The target is 2,4-dihydroxyhept-2-ene-1,7-dioic acid aldolase from Porticoccus, or possibly one domain of it.

Target sequence: MILAGIFINRLKVKQLNNMTTEAIVKTEFGALYLKKLCRHFAHKIPATISGSQGRIEFPFGPCRINVNDEQMHLHIEVDDAAEMDRAEQVVAEHLIRMANKDEPTVKWIRNNPALENTAI

Starting nanobody, numbered sequentially: QVQLQESGGGLVQAGGSLRLSCAASGSTFSGNMVTWYRQAPGKQREWVATMWGGSKTMYASSVEGRFTLSRDNAKNTVYLQMNSLKPEDTAVYYCNLDKNARDYWGQGTQVTVSS

Structure prediction before any mutation:
Amino acid sequence: MILAGIFINRLKVKQLNNMTTEAIVKTEFGALYLKKLCRHFAHKIPATISGSQGRIEFPFGPCRINVNDEQMHLHIEVDDAAEMDRAEQVVAEHLIRMANKDEPTVKWIRNNPALENTAI
Amino acid sequence: QVQLQESGGGLVQAGGSLRLSCAASGSTFSGNMVTWYRQAPGKQREWVATMWGGSKTMYASSVEGRFTLSRDNAKNTVYLQMNSLKPEDTAVYYCNLDKNARDYWGQGTQVTVSS
């Protein structure tokens, strides 16, 4: 029993490593870009907007988006660490293509507890 | 130029099966999001299923358990296997590729399920 508990905890910790990534995107147009992103993906996969927040249910895992007047906070969780590179790429390239008011940059930080938001 | 061509539609009895194909030229499906939609006369276009990568899939609740996505990289083709078909599955089925934040569409293939 103790060994099984330890094994389960180690598997849970291993699954959490390289399983989340976040970006703080400086832009005053976050509300516009939130709407554009979620509307684009809502035709393809479940996606919702509620106020200044959005959620896109990618097959690899959820992407959460929170905006204010100064920034967008992007948070991606993947169900398989091998998906992380492409997950970051697809979200960033869609944001950058839709960003018609400025030229935002996206810098991802993986598994960063200091930037992690509490779950919705 | 990215082009998509759907095929495999037709007339089938309720309870039957069809396999739709979406063949791409000018691009591959790898690393991109591929989506099947359908549109019945007088209705809005409806999401059916989405494939991500090589093995990640999502299905609308109305088709889950009956429809299966797969791919053949050598033929650059995505398949939608449709089993246990119902009359309400009657629609034109469209394939979509989302590549570099651009949508590419095929012309659609008609599926008609008779009772």

Every structure and binding outcome here was predicted, not measured.

## Variant 1: M58V/D103S

The starting nanobody was the first template, the best design so far. Its M58, in CDR2, lay against target P46 and P59, while D103, in CDR3, formed a salt bridge with target K44. M58V/D103S likely disfavored complex formation strongly. No reliable pose emerged, perhaps because valine has less reach and serine has no charge.

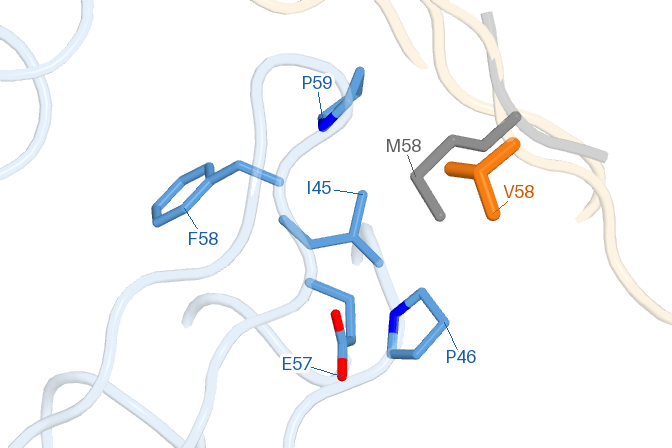
M58V near target P46 and P59, with the old side chain gray, the new one orange and target residues blue. Only one of the repeated predictions is pictured each time, with dashes for its possible hydrogen bonds; only those that persist from model to model count as bonds in the text.

## Variant 2: D98F/N100S

In CDR3, D98 hydrogen-bonded to target H40 and H94 and rested against K44, while N100 grazed target E93 and R97. With D98F/N100S, predicted binding went down sharply. The model could not place the binder confidently, and phenylalanine cannot supply aspartate's hydrogen bonds.

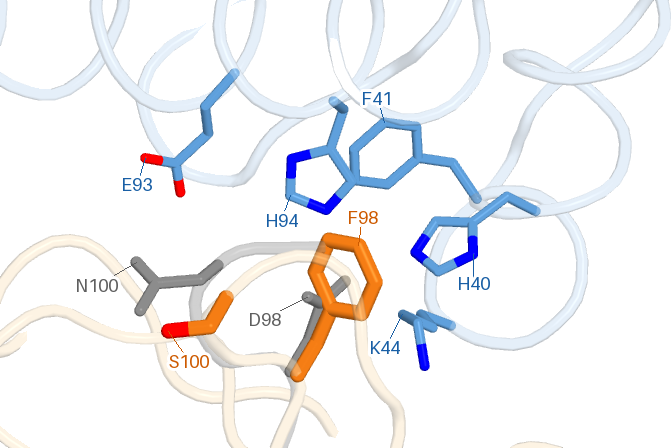
D98F/N100S, overlaid on the template's pose, near target H40, K44 and H94.

## Variant 3: D98L/N100D

The same histidine-binding D98 and peripheral N100 were swapped again. Introducing D98L/N100D greatly lowered predicted affinity. No convincing complex formed, suggesting that an aspartate two positions along could not stand in for D98.

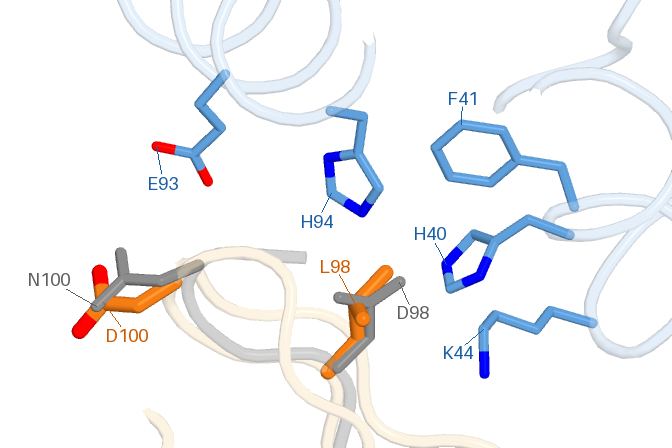
D98L/N100D, overlaid on the template's pose, near target H40, E93 and H94.

## Variant 4: K56F/D103Q

K56, in CDR2, touched target P59 and E83 and paired with D79, while D103 paired with target K44. K56F/D103Q likely made complex formation much less favorable. The pose became uncertain, plausibly because neither replacement can form a salt bridge.

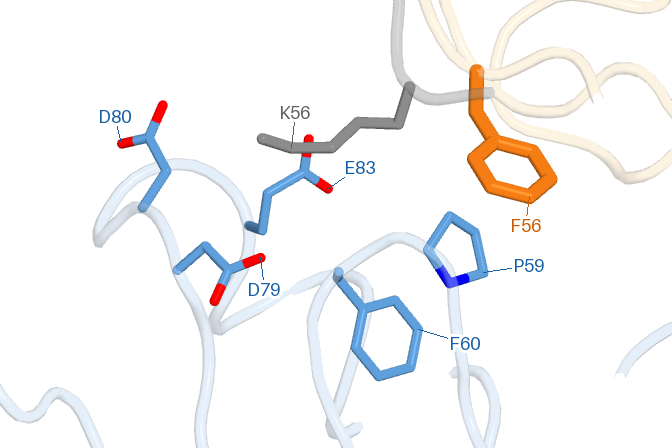
K56F near target P59, D79 and E83.

## Variant 5: D98L/R102E

D98 bridged the target histidines, and R102, in CDR3, leaned on target R97 despite their shared positive charge. Under D98L/R102E, modelled binding fell steeply. There was no dependable pose, so any relief of repulsion apparently could not offset the loss of D98.

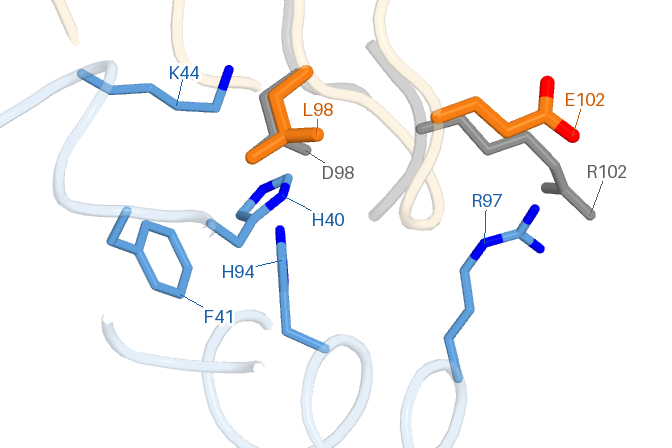
D98L/R102E, overlaid on the template's pose, near target H40, H94 and R97.

## Variant 6: N100R/A101W

N100 sat at the edge of the interface, while A101 nestled against H94 and R97 on a target helix. Introducing N100R/A101W cut predicted affinity drastically. The binder found no settled position. Tryptophan may be too bulky for alanine's spot, though neither swap was tested alone.

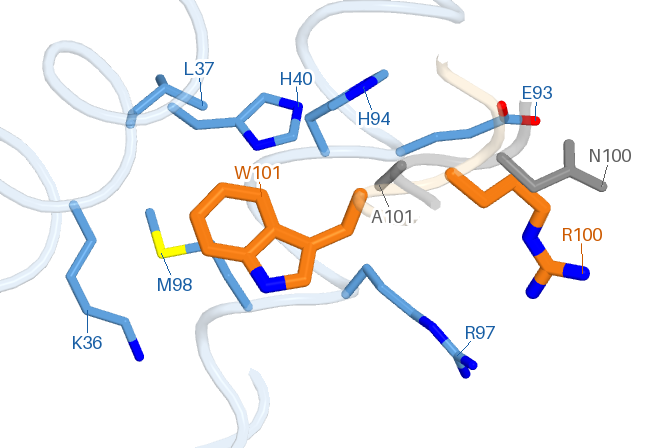
N100R/A101W near target E93, H94 and R97.

## Variant 7: D98P/N100P

D98 bonded to target H40 and H94, and N100 brushed E93 and R97. D98P/N100P likely worked heavily against complex formation. No credible pose remained. Besides removing the carboxylate, the prolines may have distorted CDR3 by restricting its backbone.

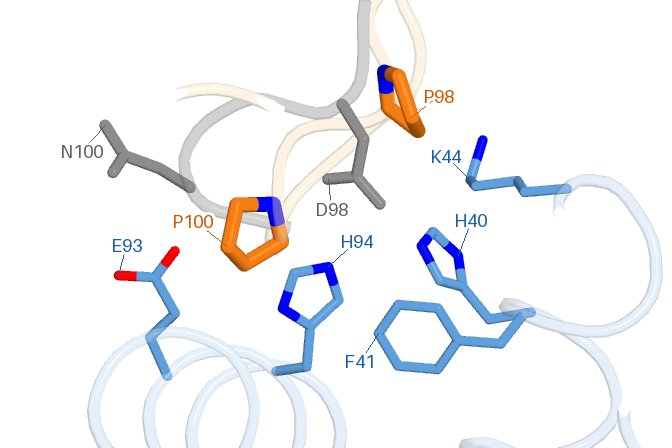
D98P/N100P, overlaid on the template's pose, near target H40, E93 and H94.

## Variant 8: N96R/D98M

N96, in CDR3, hydrogen-bonded to target K44, which D98 also touched. With N96R/D98M, predicted binding dropped a long way, leaving no trustworthy pose. Removing a negative charge and adding a positive one probably made this patch less welcoming to the target's lysine.

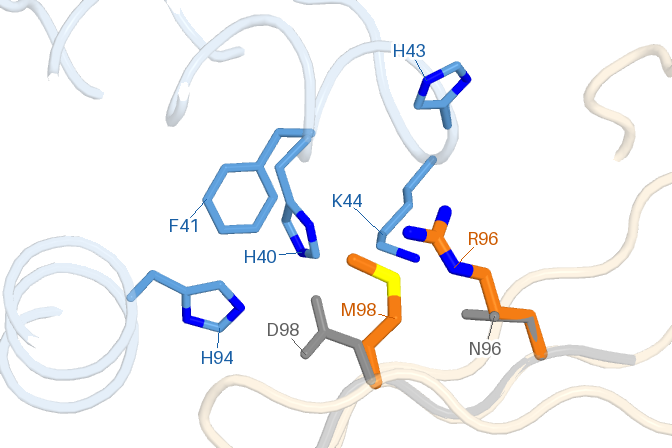
N96R/D98M, overlaid on the template's pose, near target H40, K44 and H94.

## Variant 9: K56N/D103N

K56 and D103 formed salt bridges with target D79 and K44, respectively. Introducing K56N/D103N lowered expected affinity substantially. The model again settled on no pose, hinting that at least one of these positions needs a charge and not merely a polar group.

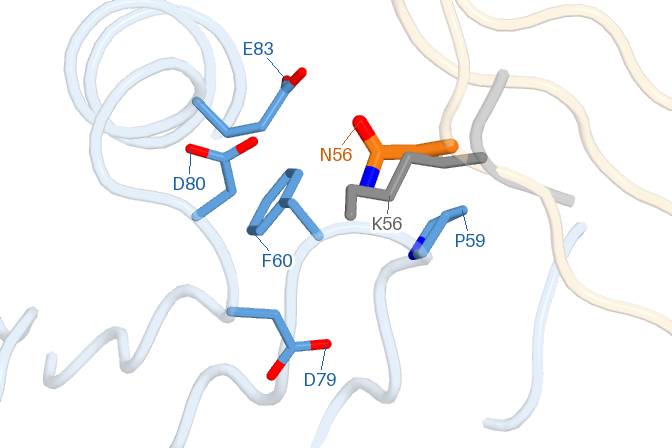
K56N near target P59, D79 and E83.

## Variant 10: G31R/N100R

G31, in CDR1, made a backbone hydrogen bond to target R86, and N100 skimmed E93 and R97. G31R/N100R likely favored complex formation, and this variant became the template.

R31 lay along target R86, while R100 stayed as marginal as its predecessor. The added contact may have outweighed the repulsion between arginines, although the credit cannot be divided. Since N100R was tolerated here, A101W became the likelier problem in variant 6.

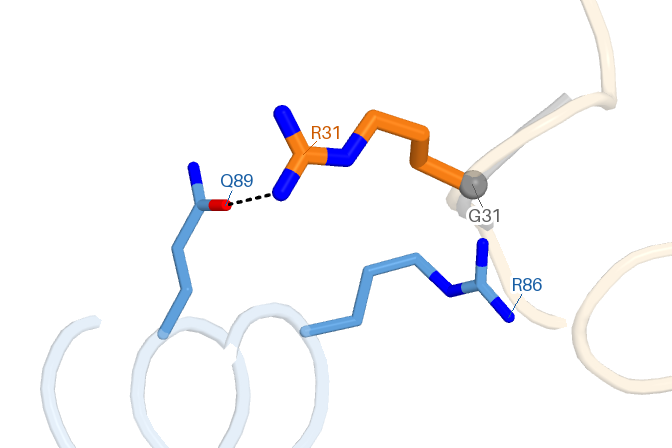
G31R near target R86 and Q89.

## Variant 11: S30T/A101P

S30, in CDR1, had no lasting target contact, whereas A101 sat against target H94 and R97. For S30T/A101P, computed binding went far down, with no reliable pose. Threonine is a mild change, so proline's constraint on the loop seemed the more probable cause.

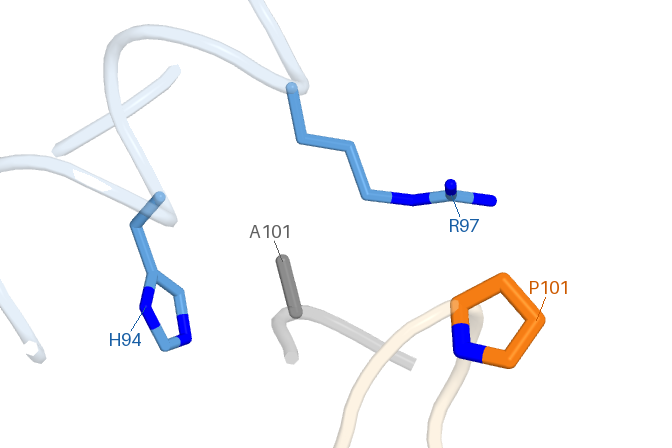
A101P, overlaid on the template's pose, near target H94 and R97.

## Variant 12: R31K/D98L

R31 rested on target R86, and D98 held H40 and H94. Introducing R31K/D98L reduced predicted affinity severely. The binder could not be placed with confidence. Lysine preserved the charge at position 31, so suspicion fell mainly on losing D98.

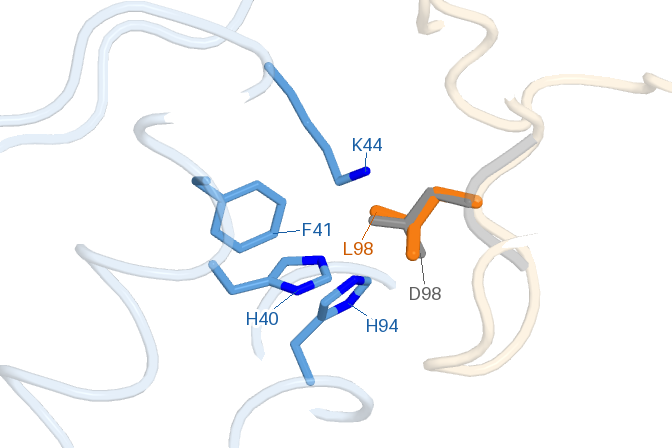
D98L, overlaid on the template's pose, near target H40, K44 and H94.

## Variant 13: R31G/D98L

This time the arginine beside target R86 reverted to glycine, while the histidine-binding D98 again became leucine. R31G/D98L likely disfavored complex formation by a wide margin. No clear pose appeared. Glycine had been compatible with the starting complex, which again implicated D98L.

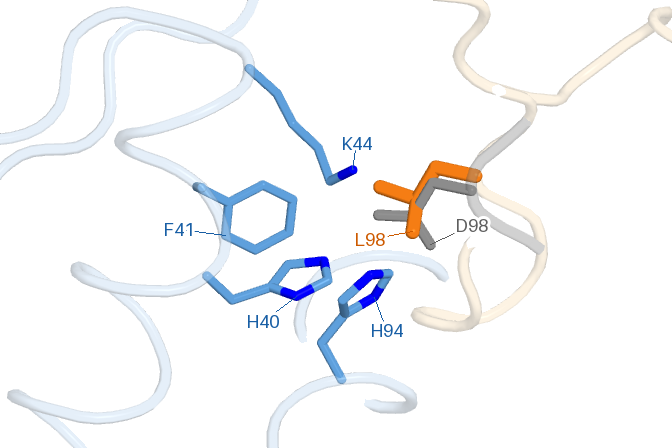
D98L, overlaid on the template's pose, near target H40, F41 and H94.

## Variant 14: D98H/R100K

D98 linked target H40 and H94, while R100 only just reached E93 and R97. With D98H/R100K, predicted binding went down. The binder adopted a different pose, with H98 against target R97 and K100 making no consistent contact. Histidine, though polar, apparently could not reproduce aspartate's anchoring role.

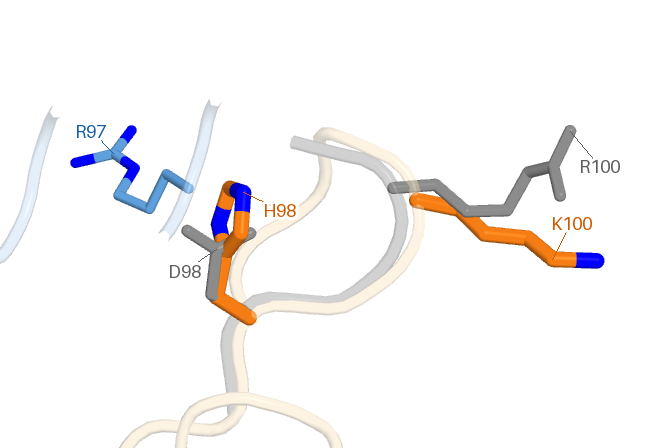
D98H/R100K near target R97, with the old binder overlaid on the new pose.

## Variant 15: T50L/R102I

T50, in CDR2, hydrogen-bonded to the backbone of target K44 and touched I45, while R102 pressed against target R97. Introducing T50L/R102I raised predicted affinity, making this the new template.

L50 now leaned on target K44, and I102 lightly touched R97. Elsewhere, binder M58 lost contact with target P46, binder N96 lost its bond to K44, and binder R31's charge no longer sat close to R86. Less repulsion and nonpolar contact with the lysine could explain the gain, but neither swap was isolated.

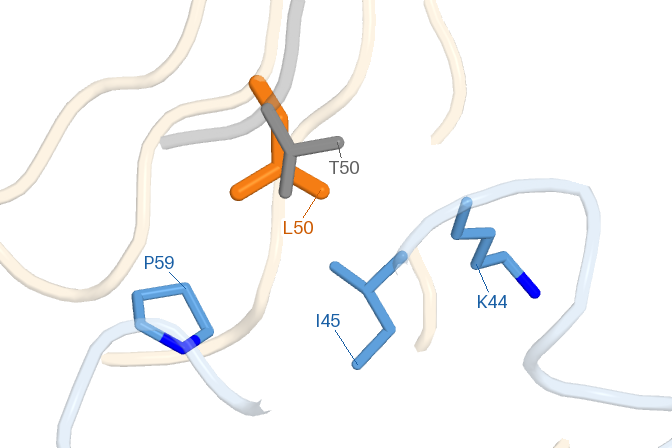
T50L near target K44, I45 and P59.

## Variant 16: I102D/D103W

I102 grazed target R97, and D103 kept its salt bridge to K44. I102D/D103W likely hindered complex formation greatly, and no convincing pose was found. Shifting the negative charge one position along apparently could not replace D103, and tryptophan may have added crowding.

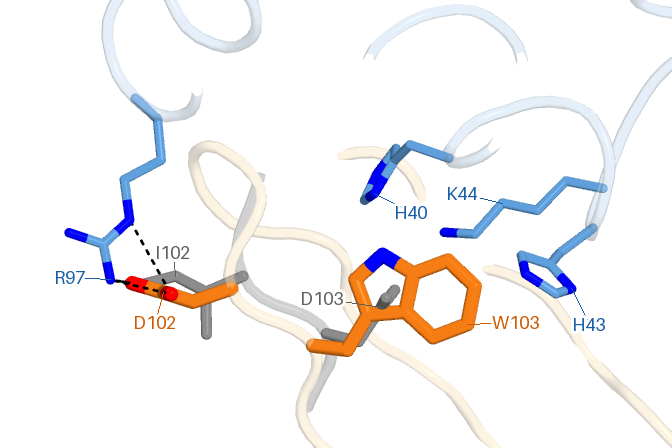
I102D/D103W near target H43, K44 and R97.

## Variant 17: R31Y/K99L

R31 lay against target R86 and hydrogen-bonded to it through the backbone, while K99, in CDR3, had no regular target contact. With R31Y/K99L, predicted binding went up, and both swaps were kept.

Y31 only brushed target R86, L99 made no steady contact, and binder D103 gained a hydrogen bond to target H43. The swapped residues' contacts do not explain the gain, though shedding positive charge near a basic surface may have helped.

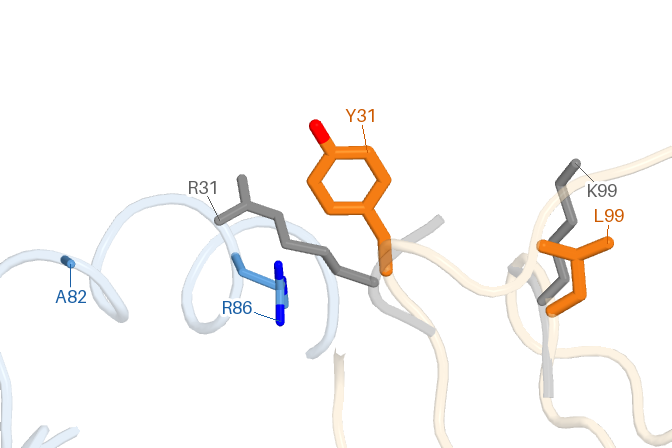
R31Y/K99L near target A82 and R86.

## What the target wants

Variant 17 was the best overall. It carried G31Y/T50L/K99L/N100R/R102I relative to the start, with far better predicted binding and a confidently modelled interface.

Final sequence: QVQLQESGGGLVQAGGSLRLSCAASGSTFSYNMVTWYRQAPGKQREWVALMWGGSKTMYASSVEGRFTLSRDNAKNTVYLQMNSLKPEDTAVYYCNLDLRAIDYWGQGTQVTVSS

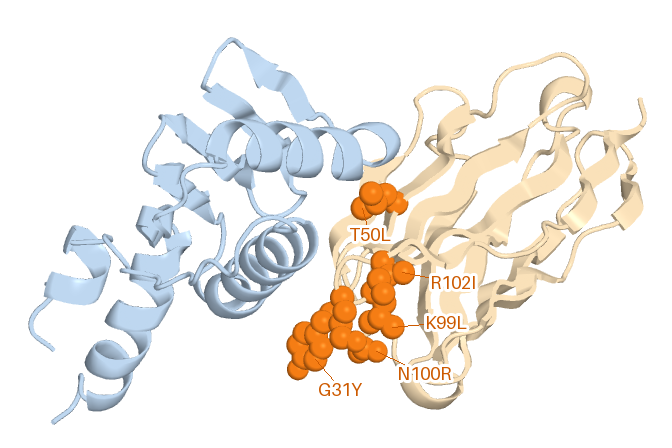
The final complex, with the target pale blue, the binder pale orange and side chains that differ from the start as orange spheres.

The predictions favor a binder that surrounds target K44. Binder D98 and D103 formed salt bridges with it, while M33, W47 and L50 supplied nonpolar contact. D98 also bonded to target H40 and H94, and D103 to H43, which framework Y37 and W105 engaged too. Every variant that replaced either aspartate fared worse, though always alongside another swap.

On the other side of the site, the models favor an aromatic W52 against target P59, F60, R86 and V90, and a positive K56 facing target D79. The backbone of binder S30 bonded to target R86. Near target H94 and R97, they favor a small residue at binder position 101 and a nonpolar one at 102.

Binder positions 31, 99 and 100 appeared to have room for change. The predictions argue against neutralizing D98, D103 or K56, placing bulk at 101, or putting proline at the CDR3 positions tried.